Interviewer: The target is the type II nicking enzyme V.NaeI (vsr) from Lentzea aerocolonigenes.

Its sequence is: MSDKSSRAAARARAHASGTYPAPLNAGRSRNMQANRRSGTKPEAALRSALFKLGYRYRKDFLLRLGDGVKVKPDIVFTARKVAVFIDGCFWHVCPDHGRQPTTNEWYWSPKLRRNVERDRTVNQSLTNAGWRVLRVWEHEELQDAVAAVVDTLHHLEHGFDTSAED

The starting nanobody, numbered sequentially along its chain, is: DVQLVESGGGLVQAGGSLRLSCAASGFTFSQRYMMWGRQAPGKGREWVSDISYSGGSTEYASSVKGRFTISRDNAKNTLYLQMNNLKPEDTALYYCVKDTHHDSEGEIDVWGQGTQVTVSS

Backbone model:
């Protein structure tokens, strides 16, 4: 029995028992189908594009921060201390595609709030440890996400030498 | 294997207090939001309270706010719920719950077996 089939059965039982209620936003169902159909996750596309441009990074790299927080950013530039996260629109409540839950609000409203709190906590812990944090939404165009990463890396290289004179 | 073992339930008169404990194992406790849920007789499950990694952020259902206090001890892998000024409507099976990270494909919340709290008039 495949691992995905076993998880699907466990999820179905949890929905029926109420221990993990079904998500009920219509827009989220469409986003899930599009992501599943492509077979290419946004993080894989961004990693590939950066690799082709000559950038080298770590993926699945566990960062242990001084406050005991552990995180695995989607892309890590260890020498430059840049951490990149690609945020799903539903789970991180993006301003364009985030939605109020319509059913099972007793469960989903607190859960989405916790996700936003986790993002903030992770960002602060990384910043306190000297990391630059870049978060990009899964809905952003690949070229824009690449540009944001490249700009972040170049800004760090020039940040101390940049003159404000004009 | 994730294991969540609740204790501290019992019979108490209205206005009384109880302190619930949950011993957690099988995951990195200090890196998870934890929750208390409950299920009253003949009712669906409901969220009661949750707490962040360090304990710095706590939230409560409106029905228990000001009466219940969630806390955690990361050195002991233990979650707590202090319940004060208990009311008959607080009668329920109380569950310790491990929150699921949002990007975990196929992951679901883990609920313990529960500890019974019965509040008599």
């Amino acid at each position: 029995m495949s691992d995905k089939s076993s998880r699907a059965a466990a999820r179905a039982r949890a929905h029926a028992s109420g221990t993990y209620p079904a998500p009920l936003n219509a827009g989220r169902s469409r986003n899930m189908q599009a992501n599943r159909r492509s077979g290419t996750k946004p993080e894989a596309a961004l990693r590939s594009a950066l690799f082709k441009l000559g950038y080298r990074y770590r993926k699945d790299f566990l960062l242990r921060l001084g406050d005991g927080v552990k995180v695995k950013p989607d892309i890590v530039f260890t020498a430059r201390k840049v951490a990149v996260f690609i945020d799903g629109c539903f789970w991180h409540v993006c301003p364009d595609h985030g939605r109020q839950p319509t059913t099972n609000e007793w469960y989903w409203s607190p859960k989405l709030r916790r996700n936003v709190e986790r993002d903030r906590t992770v960002n602060q812990s990384l910043t306190n440890a000297g990391w630059r944090v870049l978060r990009v939404w899964e809905h952003e165009e690949l070229q824009d996400a690449v540009a944001a990463v490249v700009d972040t890396l170049h800004h760090l290289e020039h940040g101390f030498d940049t003159s404000a004179e004009d | 294997d994730v294991q969540l073992v609740e204790s501290g339930g019992g019979l108490v008169q209205a206005g009384g207090s109880l302190r619930l404990s949950c011993a957690a194992s099988g995951f990195t406790f200090s890196q998870r939001y934890m929750m208390w849920g409950r299920q009253a007789p003949g009712k669906g499950r409901e969220w009661v309270s949750d707490i962040s990694y360090s304990g710095g952020s706590t939230e409560y259902a409106s029905s228990v706010k000001g009466r219940f206090t969630i806390s955690r001890d990361n050195a002991k892998n233990t979650l707590y719920l202090q319940m004060n000024n208990l009311k008959p409507e607080d009668t329920a099976l109380y569950y310790c719950v491990k929150d699921t990270h949002h990007d975990s494909e196929g992951e679901i919340d883990v609920w313990g077996q529960g500890t019974q709290v019965t509040v008599s008039s």

All structures and binding outcomes here are computed, not measured.

Before E59Q/T100Q goes on an order sheet, does it hurt binding?

Designer: No, it is predicted to be essentially neutral. In CDR2, Gln59 still rests against target Arg113 and removes a negative charge near target Glu117. In CDR3, residue 100 bonds to target Lys111 through its backbone, which may explain why either side chain serves. The starting design stays.

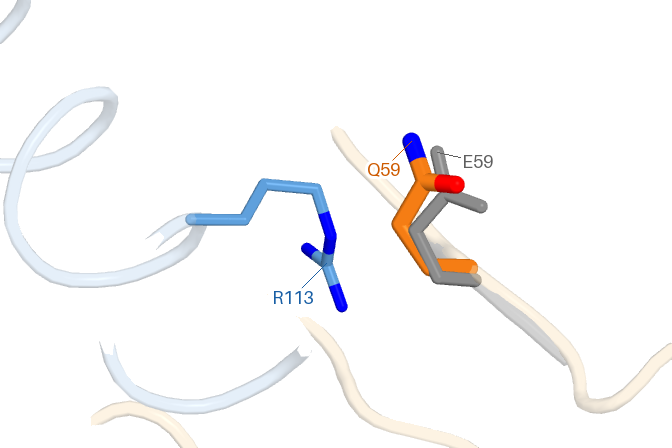
E59Q beside target Arg113, with the old side chain gray, the new one orange and target residues blue. Each close-up shows one of several predicted models, with close polar atoms joined by dashes; the text counts only contacts that most of the models share.

Interviewer: Does T28Q/Q31D/G106Y reduce affinity?

Designer: No, predicted affinity is about unchanged. In CDR1, Gln28 only grazes target Lys70, while Asp31 forms a salt bridge with it but loses Gln31's hydrogen bond to the backbone of target Gly68. Binder Tyr106 reaches target Arg7. However, binder Tyr33 and Asp99 lose their hold on target Arg118, so gains and losses may cancel. None of these replacements is kept.

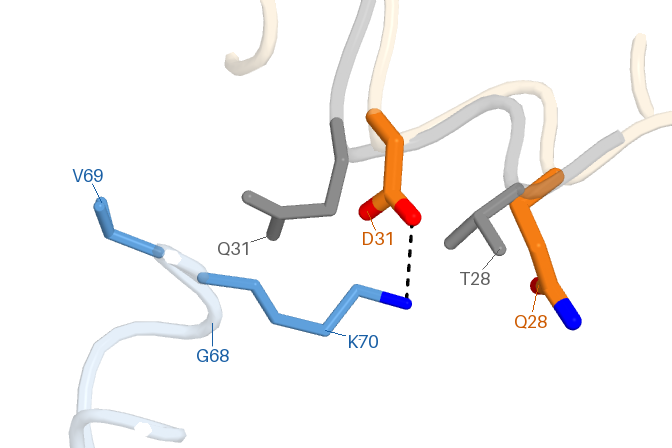
Q31D and T28Q with target Gly68, Val69 and Lys70.

Interviewer: Would you expect the Y53Q/D99Q mutant to bind less well than the best design so far?

Designer: Yes, it is predicted to bind less well, and it is dropped. Binder Tyr53 lies against target Arg118, and binder Asp99 forms salt bridges with target Lys111, Arg114 and Arg118. Glutamine offers neither the ring nor the charge. The mutant has no reliable bound structure, and the two effects cannot be separated.

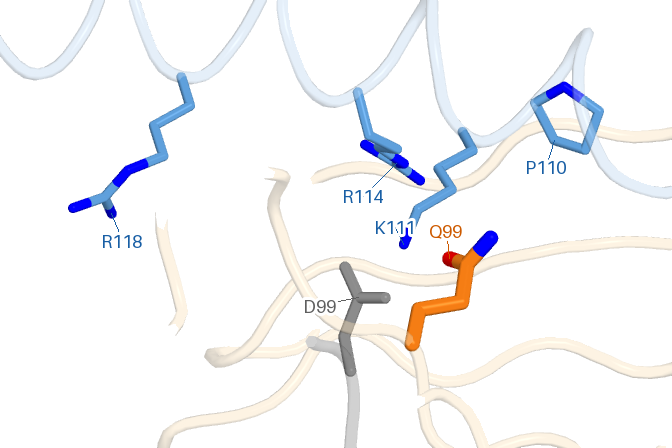
D99Q with target Pro110, Lys111, Arg114 and Arg118.

Interviewer: Does the nanobody bind better with Q31E/R32Y/E105S?

Designer: Yes, it is predicted to bind better. The pose shifts, and binder Glu31 forms salt bridges with target Arg64 and Lys70. Binder Tyr32 lies against that lysine and hydrogen-bonds to it, whereas Arg32 has no steady partner. Neither residue at 105 makes a lasting contact. A more negative CDR1 plausibly suits this basic patch, though no single replacement can take the credit. All three are carried forward.

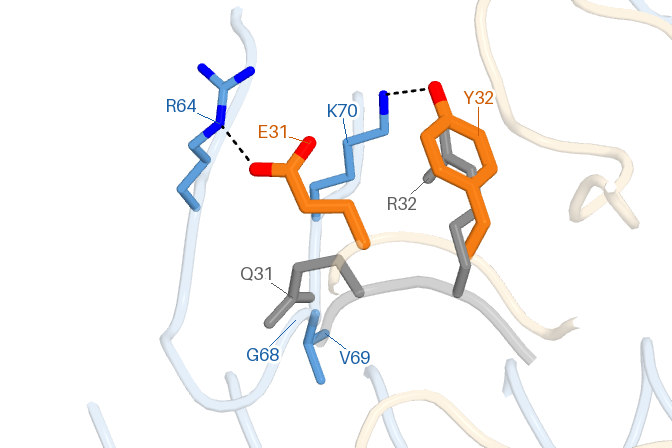
Q31E and R32Y with target Arg64, Gly68, Val69 and Lys70.

Interviewer: Suppose M35E is added. What happens to binding?

Designer: Predicted binding falls sharply, so Met35 stays. This CDR1 methionine only brushes target Arg114, and the mutant cannot be placed with confidence. An acid beside arginine sounds attractive, but binder Asp50 and Asp99 already pair with that residue. Another carboxylate may crowd like charges or be costly to shield from water.

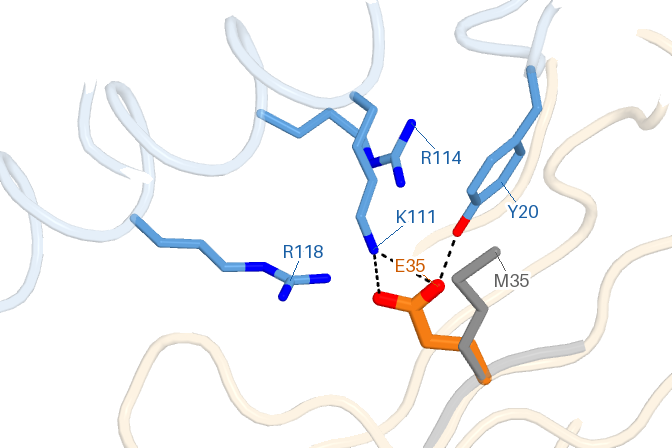
M35E, with the old binder laid onto the new pose, and target Tyr20, Lys111, Arg114 and Arg118.

Interviewer: Does D109M compromise recognition of the target?

Designer: Yes, predicted recognition is badly compromised. Asp109 in CDR3 hydrogen-bonds to target Tyr107 and forms a salt bridge with target Lys111. Uncharged methionine is a poor substitute in both roles, which probably explains why no dependable pose emerges. Asp109 is retained.

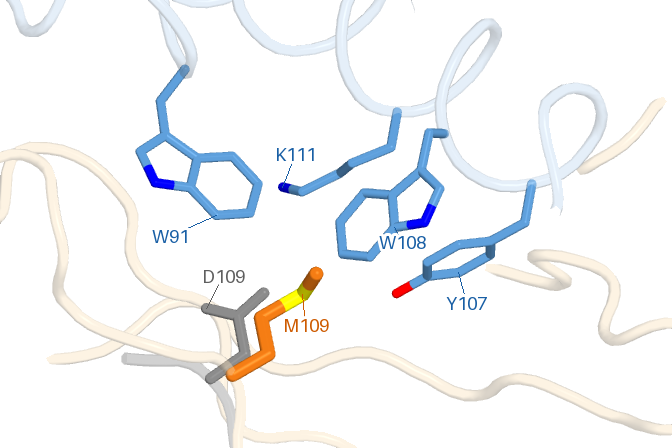
D109M, with the old binder laid onto the new pose, and target Trp91, Tyr107, Trp108 and Lys111.

Interviewer: Before anyone orders E31Q/Y33H, does it hurt binding?

Designer: Yes, modelled binding suffers greatly, and both replacements are discarded. Binder Gln31 lacks the charge that pairs with target Arg64 and Lys70. Binder His33 is smaller and more polar than the tyrosine lying across target Arg114, Glu117 and Arg118. The starting design tolerates Gln31, which casts suspicion on Y33H, but that replacement is not isolated and the mutant's pose is uncertain.

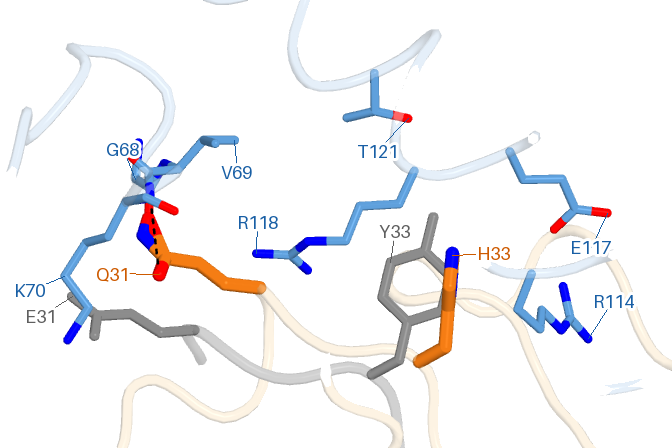
E31Q/Y33H with target Gly68, Lys70, Arg114, Glu117 and Arg118.

Interviewer: Does E107H lower affinity for the target?

Designer: Yes, computed affinity drops steeply. In the best design so far, Glu107 of CDR3 forms a salt bridge with target Lys70. Histidine is mostly neutral and unlikely to preserve that pairing, although there is no trustworthy mutant complex to inspect. Glu107 stays.

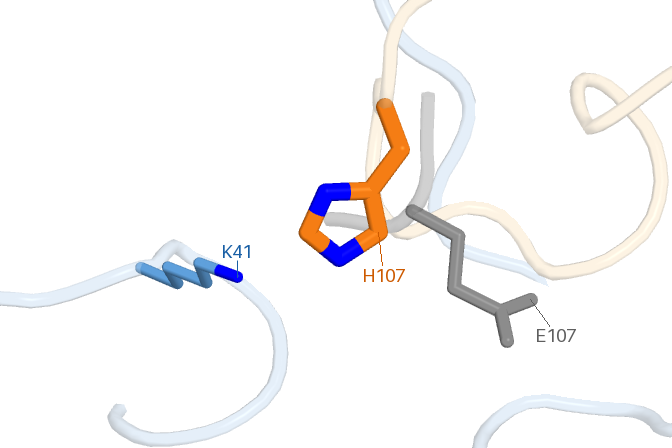
E107H, with the old binder laid onto the new pose, and target Lys41.

Interviewer: Is the M35Y mutant expected to bind less well than the best design so far?

Designer: No, it is predicted to bind better. Binder Tyr35 settles against target Arg114, which methionine hardly reaches. The pose shifts, with binder Asp109 fitting closer to target Tyr107 and binder His101 losing a hydrogen bond to target Asp119. Given the glutamate result, position 35 seems to favor a broad, uncharged surface against the arginine. M35Y joins the best design so far.

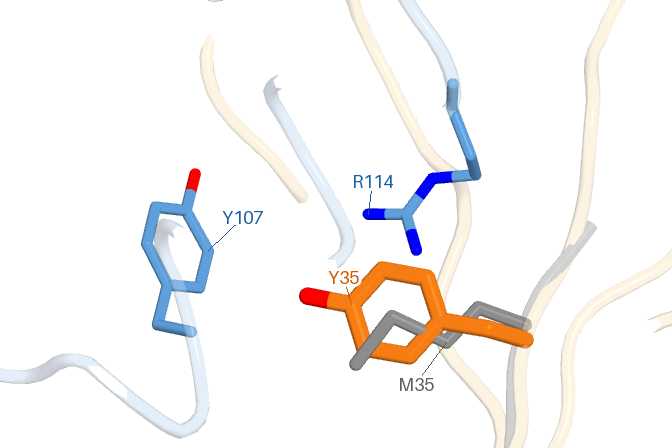
M35Y with target Tyr107 and Arg114.

Interviewer: Is binding better with H101E?

Designer: No, it is predicted to be about the same. His101 in CDR3 only skims target Asn115 and Arg118. Glu101 leans on that arginine without forming a salt bridge. Meanwhile binder Tyr33 loses target Glu117, and binder His102 eases off target Trp91, perhaps offsetting the gain. The mutant is set aside.

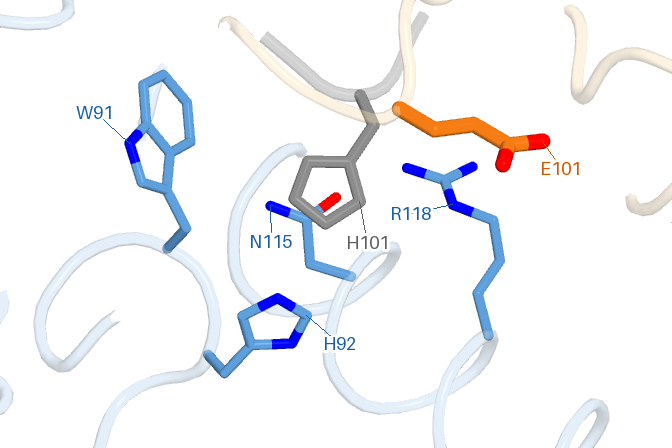
H101E with target Trp91, His92, Asn115 and Arg118.

Interviewer: What happens if E59Q is introduced alone?

Designer: Predicted binding stays put. Either side chain rests on target Arg113, suggesting that this contact does not need the charge. Binder Arg45 and His101 gain hydrogen bonds and binder His102 loses its packing against target Trp91, with no clear net effect. Glu59 remains.

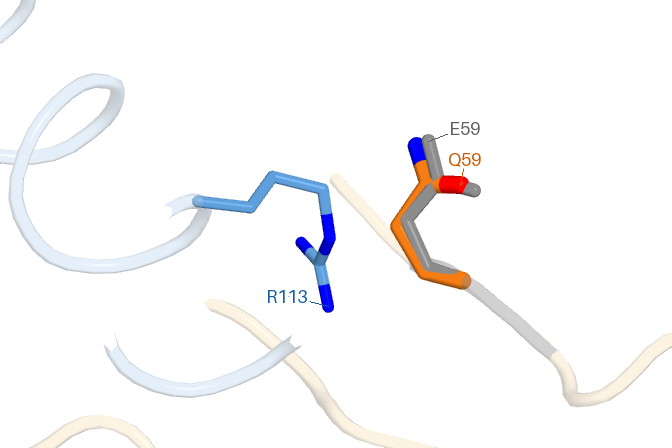
E59Q, with the old binder laid onto the new pose, and target Arg113.

Interviewer: Does H101Y impair recognition?

Designer: No, predicted recognition improves greatly. Where histidine makes only glancing contact, binder Tyr101 nestles among target Val71, His92, Asn115, Arg118, Asp119 and Val122, and hydrogen-bonds to target Asp119 and Arg135. The larger ring and its hydroxyl appear to fill a partly polar pocket that neither histidine nor glutamate fills. The pose shifts and binder Glu31 loses its salt bridge to target Lys70, but H101Y is carried forward.

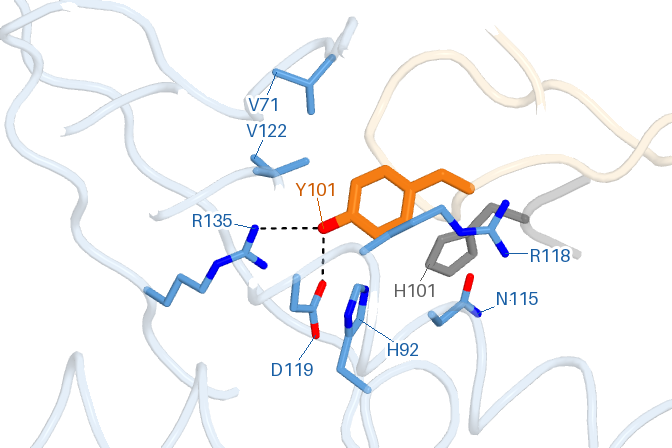
H101Y with target Val71, His92, Asn115, Arg118, Asp119, Val122 and Arg135.

Interviewer: Before D99V goes on the order sheet, does it harm binding?

Designer: Yes, predicted binding suffers severely, and no convincing pose remains. Valine cannot reproduce binder Asp99's salt bridges to target Lys111, Arg114 and Arg118. This single replacement supports what Y53Q/D99Q only suggests: the basic cluster probably needs an acid here. Asp99 stays.

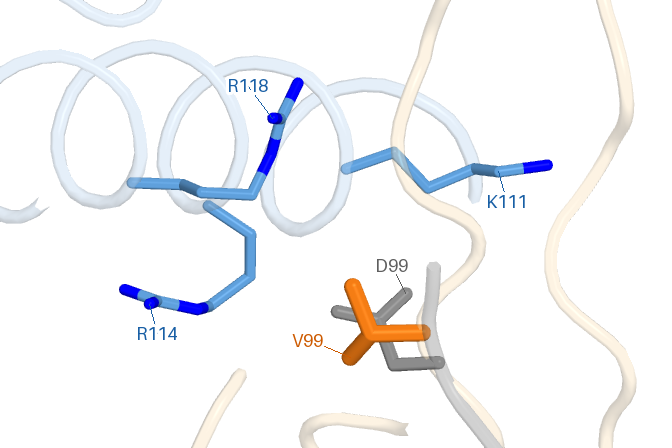
D99V with target Lys111, Arg114 and Arg118.

Interviewer: Does E31W/Y101E reduce affinity?

Designer: Yes, modelled affinity is much lower, so neither replacement is kept. Binder Trp31 lies against target Leu62, Arg64 and Lys70 but forfeits the salt bridge to that arginine. Binder Glu101 pairs with target Lys70 and gives up most of the pocket, while binder Tyr32 loses that lysine. The H101E mutant already places glutamate well below tyrosine, so Y101E could account for the drop. Tryptophan's own effect is unclear.

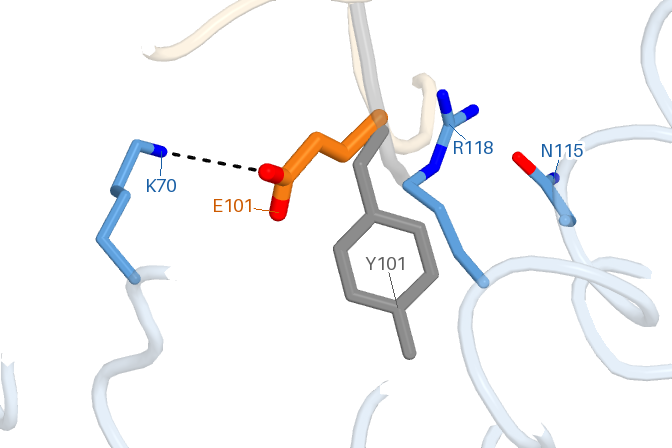
Y101E, with the old binder laid onto the new pose, and target Lys70, Asn115 and Arg118.

Interviewer: Which design is best overall?

Designer: The one carrying Q31E/R32Y/M35Y/H101Y/E105S. It is predicted to bind far better than the start, with a confidently modelled interface.

Its sequence is: DVQLVESGGGLVQAGGSLRLSCAASGFTFSEYYMYWGRQAPGKGREWVSDISYSGGSTEYASSVKGRFTISRDNAKNTLYLQMNNLKPEDTALYYCVKDTYHDSSGEIDVWGQGTQVTVSS

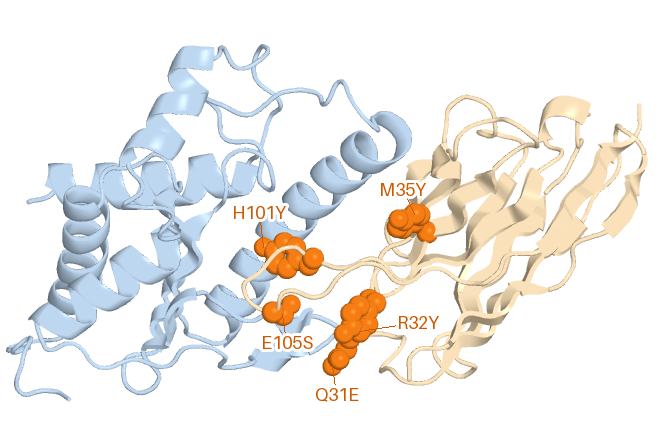
The whole final complex, with the target pale blue, the binder pale orange and side chains that differ from the start as orange spheres.

Interviewer: What does this target want from a binder?

Designer: The predictions favor well-placed acids against its basic surface: binder Asp99 at target Lys111, Arg114 and Arg118, binder Asp109 at target Tyr107 and Lys111, and binder Glu107 at target Lys70. They also favor tyrosines, above all at binder position 101, in the pocket by target Asp119 and Arg135, and at position 35 against target Arg114.

Binder Glu31, Tyr32 and Tyr33 look useful too, though that evidence comes from combined replacements. Binder position 59 accepts either glutamate or glutamine.

The predictions argue against removing the acids at binder positions 99, 107 and 109, and against adding one merely because an arginine is near. Glutamate is strongly disfavored at 35 and gains nothing over histidine at 101. At both positions, they favor tyrosine's aromatic ring.